Sequence changes in a minibinder against UPF0102 protein KF813_12385

The target is UPF0102 protein KF813_12385 from a Trueperaceae bacterium.

Target sequence: MGGRHEDRSRPELRQAPRSHWAERVARDYLERRGWRTLATNYRLRGGEIDLVMQTPAGEQPGEQPGDQESTVVFVEVKQRASHAHGHAAEAISRRKLTKIRLAANHYLAFKLRNADARSRIDAVLVSGTETEHAVTHLEAVG

Starting binder sequence: MSKKFEELKAKGEKEFNAQLIPVFDENGEEVGDPDDITDEEYARISAVIANFNRQMAELKAAEAAQ

All structures and binding outcomes described here are computational predictions, not experimental observations.

The first trial changes the binder by K60M, which ranks about level with the parent sequence. Neither lysine nor methionine at this site in the second helix keeps a steady contact with the target, so removing the charge probably matters little. The change is not kept.

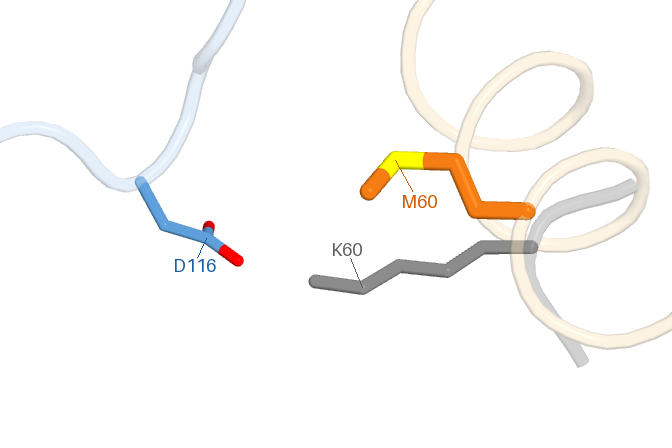
K60M is shown with target D116, the old side chain in gray, the new one in orange and the target in blue. Here and below, any dashes link polar atoms that lie close in one sampled model; the text goes by what most predictions agree on, which may be fewer bonds.

Together, E13V and I37L are predicted to impair binding. In the parent sequence, E13 of the first helix lies against target F110 and forms a salt bridge with target K111, while I37 in the connecting loop rests on target R45 and G46. The variant cannot be placed reliably on the target. Valine cannot make the salt bridge, but this trial alone does not separate the changes, and both are discarded.

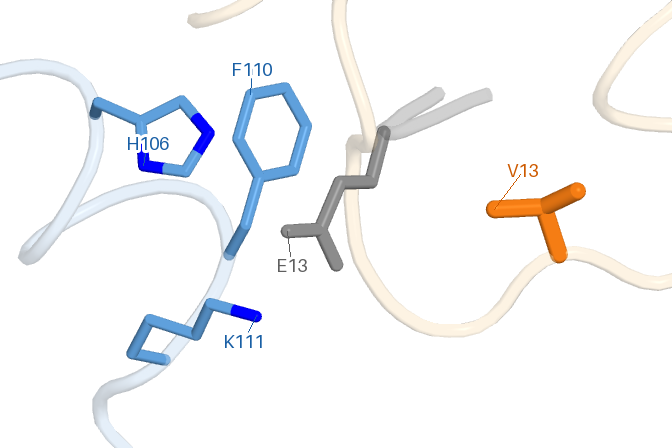
E13V is overlaid on the parent pose, with target H106, F110 and K111.

The change F16N ranks worse and is rejected. Binder F16 extends from the first helix to target L44, H106 and F110, and with asparagine no dependable bound arrangement emerges. A small polar amide is probably a poor substitute for a ring on this largely nonpolar patch.

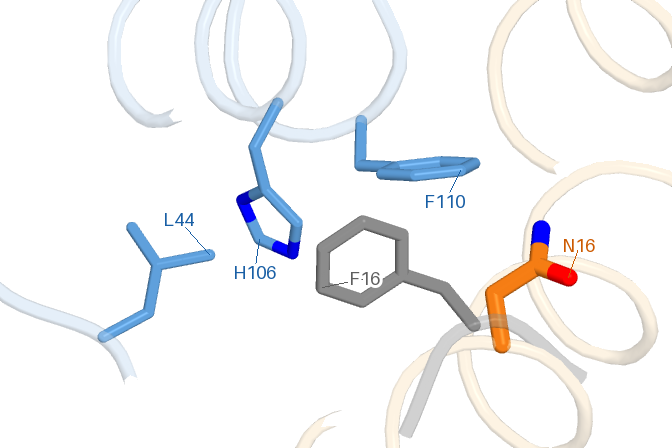
F16N is overlaid on the parent pose, with target L44, H106 and F110.

With K9R, predicted binding is essentially unchanged. The lysine, in the first helix, only grazes target A109, F110, L112 and R113. Arginine settles against F110 and R113, but brings its positive charge close to that of R113, which may offset the closer fit. Lysine stays.

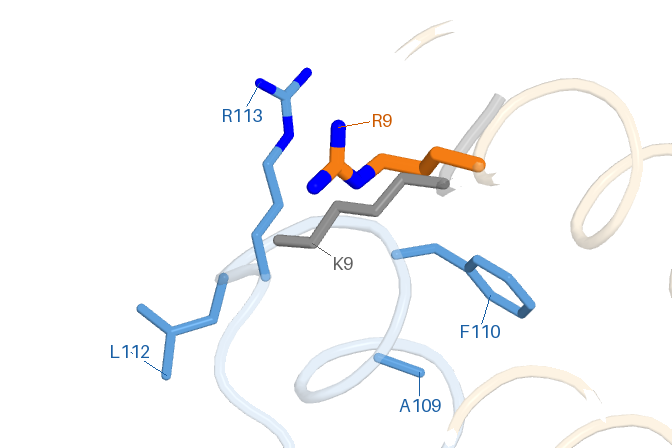
K9R is shown with target A109, F110, L112 and R113.

In the second helix, I49A is expected neither to help nor to hurt. Alanine gives up the isoleucine's contact with target N105. Elsewhere, binder N17 gains a hydrogen bond to target H106 and binder I37 meets target T98, while binder F16 and L20 part from target L44 and R45, respectively. These shifts may balance, and the change is dropped.

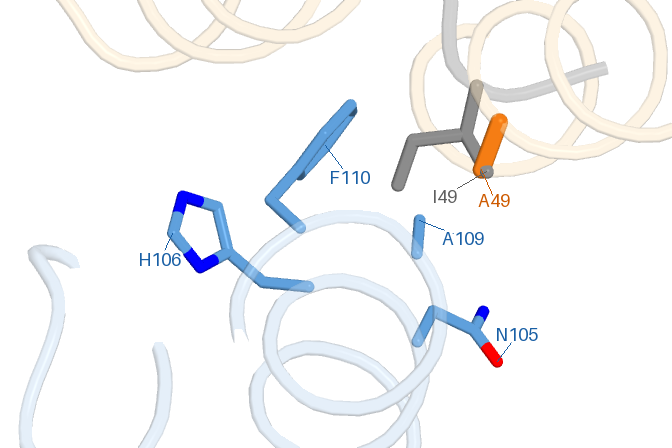
I49A is shown with target N105, H106, A109 and F110.

The loop change P34L ranks much like the parent sequence and is not adopted. Proline's backbone forms a hydrogen bond with that of target G46, whereas leucine only brushes target G46 and G47. Binder F16 also loses touch with target F110. The backbone bond thus appears dispensable.

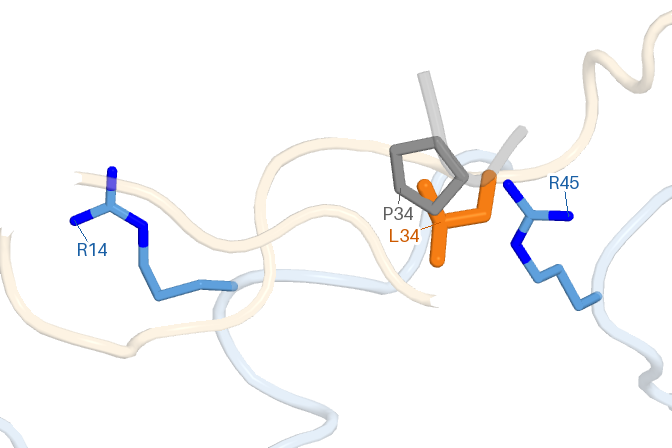
P34L is shown with target R14 and R45.

Also in the loop, E30D makes little difference by the score. The shorter acid loses the salt bridge to target R45, and binder D36 loses its own to target R95. In possible compensation, binder I21 gains a backbone hydrogen bond to R45 and binder D35 pairs with target K99. Glutamate is retained.

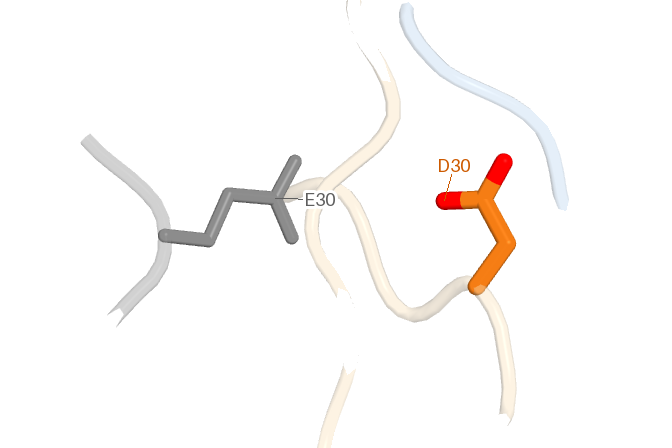
E30D is shown with the parent binder overlaid on the new pose and no target residue near enough to draw.

On its own, I37L ranks about the same and is set aside. Leucine covers target R45 and G46 as isoleucine does, while binder I49 and N53 gain contact with target H106 and A115, respectively. This tolerance suggests that the earlier paired result arises from E13V, alone or in combination.

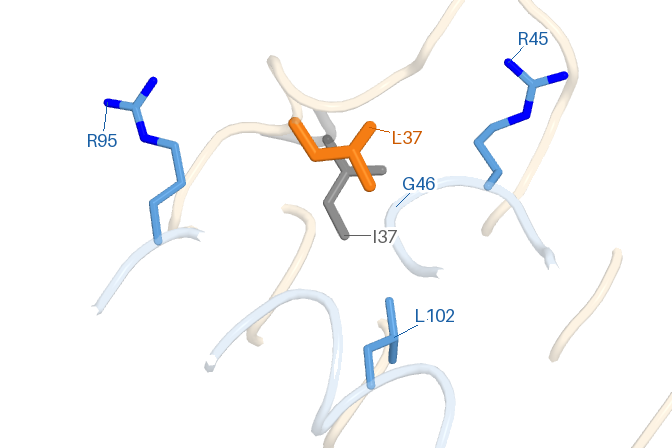
I37L is shown with target R45, G46, R95 and L102.

In the first helix, G12W is predicted to leave binding much as it is. Tryptophan lies against target F110, which glycine scarcely reaches, but binder F16 loses F110 and binder E13 loses its salt bridge to target K111. Although binder I49 and N53 again meet target H106 and A115, the ring seems mainly to exchange contacts, and it is not kept.

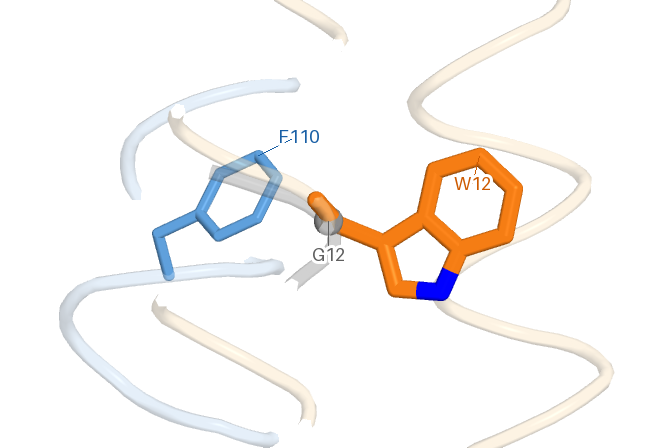
G12W is shown with target F110.

The pair P34M and K60L is roughly neutral by the score. Methionine only skims target R45, G46 and K99, without the backbone bond to G46, and leucine at binder position 60 finds no steady partner. Binder N53 reaches target A115, while binder K9 nears the like charge of target K111. Neither change goes forward.

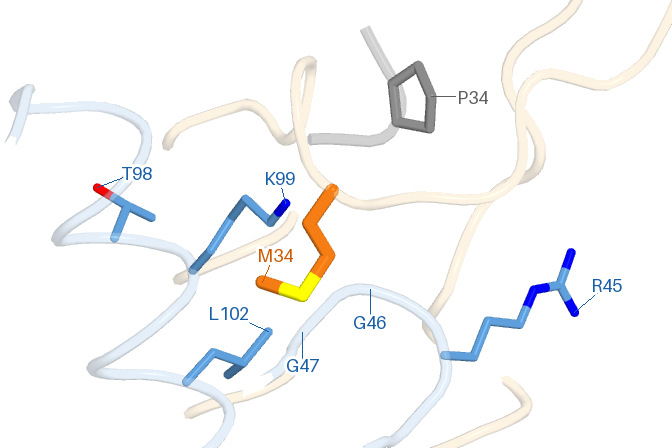
P34M is shown with target R45, G46 and K99, the parent binder overlaid on the new pose.

Combining K9E with D35Q leaves the ranking about where it is. Glutamate rests on target R113 and forms a salt bridge with it. In the loop, glutamine forfeits the aspartate's salt bridges to target R14 and R43, but hydrogen-bonds to the backbone of target L44 and keeps the backbone bond to target K99, which also pairs with binder D36. Gains may cancel losses, and both changes are dropped.

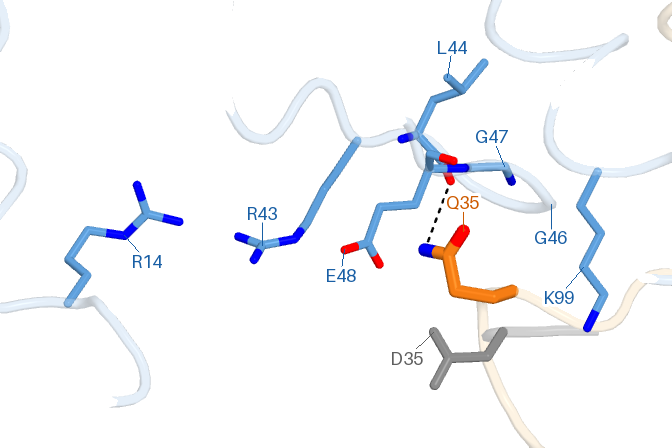
D35Q is shown with target R14, R43, L44 and K99.

The change E41H is expected to have little effect. Glutamate in the second helix forms a salt bridge with target R45, whereas histidine makes no lasting contact. As with binder E30, this individual pairing with R45 seems expendable. The parent sequence stands.

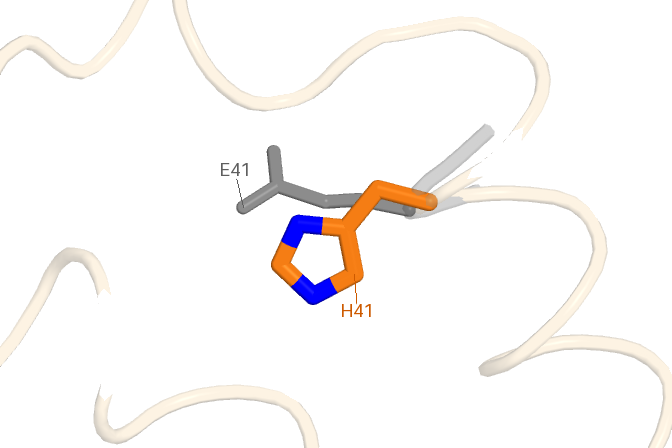
E41H is shown with the parent binder overlaid on the new pose and no target residue within drawing range.

By the score, G12F is inferior and is discarded. Glycine sits at the fringe of target F110, and the phenylalanine variant has no trustworthy placement. Bulk alone is an unlikely cause, since the larger tryptophan is tolerated here, and the contacts leave the difference unexplained.

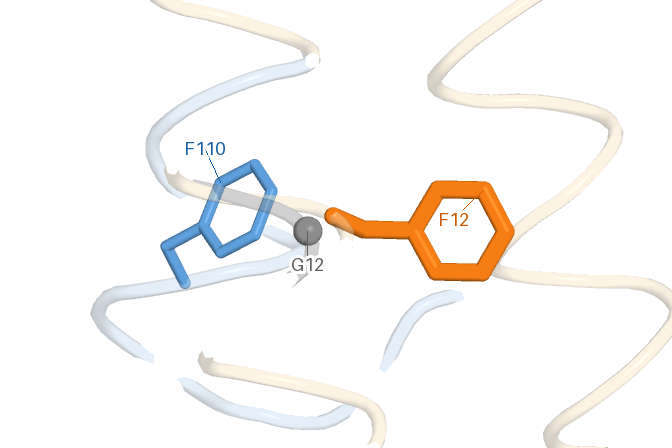
G12F is shown with target F110.

Pairing K9E with I49V gives no appreciable change in predicted binding. Glutamate again bridges to target R113, while the shorter valine loosens the contact with target N105. Binder D39 gains a salt bridge to target R94, and binder N53 meets target A115. Added charge pairs evidently do not guarantee a higher rank, and neither change is retained.

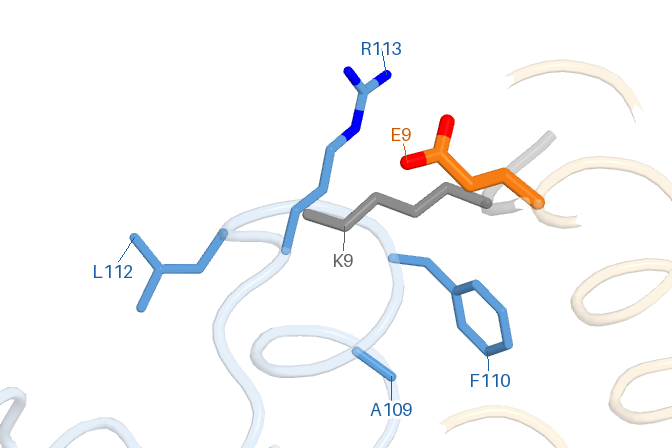
K9E is shown with target A109, F110, L112 and R113.

The change F16D is expected to hurt and is rejected. As with asparagine, the ring that spans target L44, H106 and F110 is gone and the binder's position becomes uncertain. Since both a neutral and a charged replacement rank worse, lost hydrophobic packing is the likely common cause.

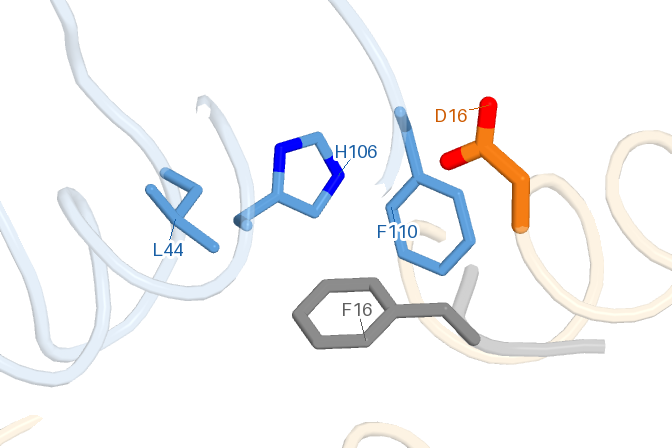
F16D is overlaid on the parent pose, with target L44, H106 and F110.

The change K9F is predicted to improve binding and enters the parent sequence. Where lysine makes only glancing contacts, phenylalanine lies against target R113. Arginine and glutamate also reach that residue without a gain, though glutamate is tried only alongside other changes, so the advantage may lie in a flat, uncharged ring against the arginine side chain. Binder N53 also meets target A115, but does so in several neutral variants too.

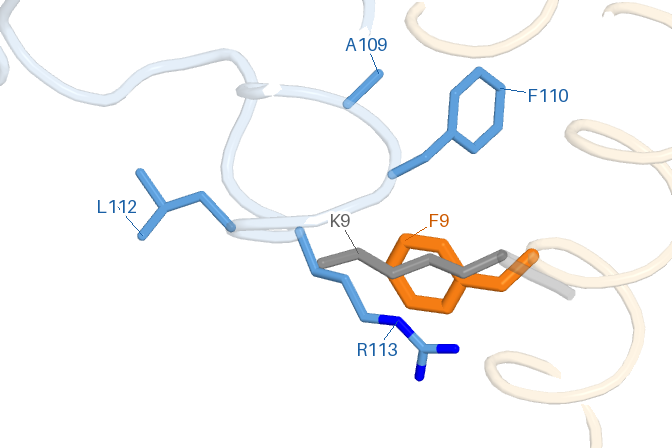
K9F is shown with target A109, F110, L112 and R113.

Together, E6R and I37A rank worse than the new parent sequence. Reversing the charge in the first helix removes a salt bridge from binder E6 to target R113, and alanine hardly reaches target G46, on which isoleucine rests. Binder E30 also loses its bridge to target R45, although binder Y42 gains contact with target K99. Either change could be responsible, and neither is kept.

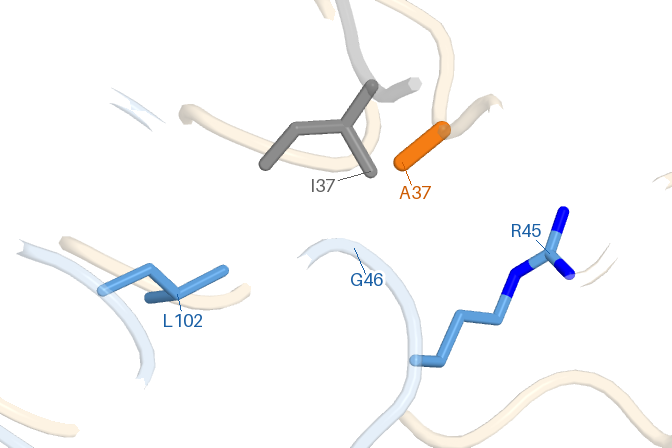
I37A is shown with target R45, G46 and L102.

The loop changes L20M and I21G are jointly superior by the score, and both are carried forward. Methionine keeps leucine's contact with target R45 and adds a backbone hydrogen bond to it, while neither residue at binder position 21 engages the target steadily. Binder E30 loses its salt bridge to R45, and binder P34 and D35 lose backbone bonds to target G46 and K99, respectively. Glycine may let the loop settle differently around R45, but the credit cannot be divided.

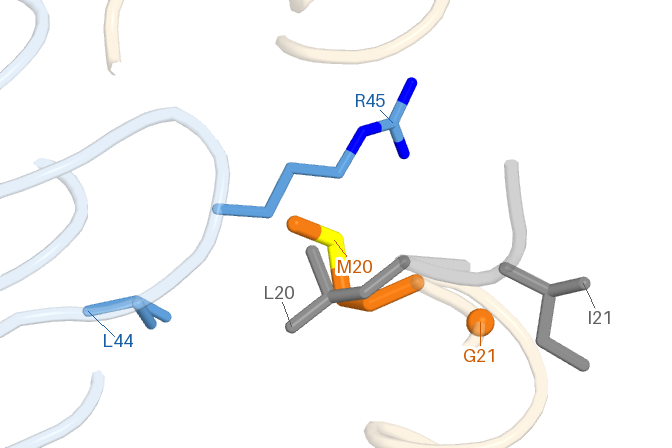
L20M and I21G are shown with target L44 and R45.

In the second helix, Y42R is expected to help and is adopted. Tyrosine lies against target T98 and L102. Arginine keeps the T98 contact, leaves L102 and hydrogen-bonds to the backbone of target G46 and T98. Its long side chain, a good donor to carbonyl oxygens, plausibly ties the binder to both a target loop and a target helix, although the binder also shifts on the target, so the benefit may not be purely local.

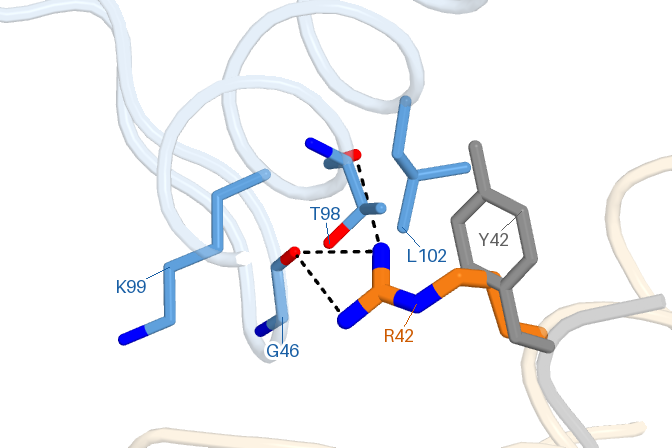
Y42R is shown with target G46, T98, K99 and L102, the parent binder overlaid on the new pose.

The best design carries K9F, L20M, I21G and Y42R. It ranks far better than the starting binder, and its interface is predicted with confidence.

Final binder sequence: MSKKFEELFAKGEKEFNAQMGPVFDENGEEVGDPDDITDEERARISAVIANFNRQMAELKAAEAAQ

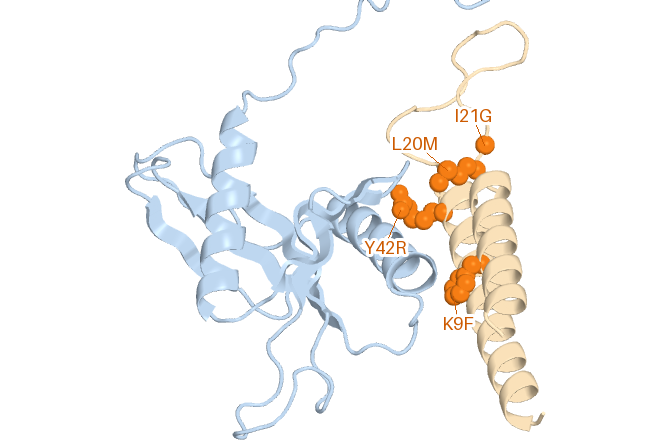
The whole final complex is shown with the target in pale blue, the binder in pale orange and the changed side chains as orange spheres.

The predictions favor a binder that covers the target's nonpolar patch with aromatic rings, placing F16 on target L44, H106 and F110, and F52 on target A109 and F110. Binder E13 also rests on F110, while target R113 is met by a ring at binder position 9 and an acid at position 6. Around target R45, the favored loop combines M20 with G21, whose backbone bonds to R45 in the final complex, and keeps a sizeable aliphatic residue at position 37. Binder D36 pairs with target R95 and K99, and arginine is preferred to tyrosine at binder position 42, where it reaches the target backbone.

The predictions argue against small polar residues at binder position 16, phenylalanine at position 12, and the combinations E13V with I37L and E6R with I37A. The changes tried at binder positions 30, 34, 35, 41, 49 and 60 are tolerated but bring no predicted gain.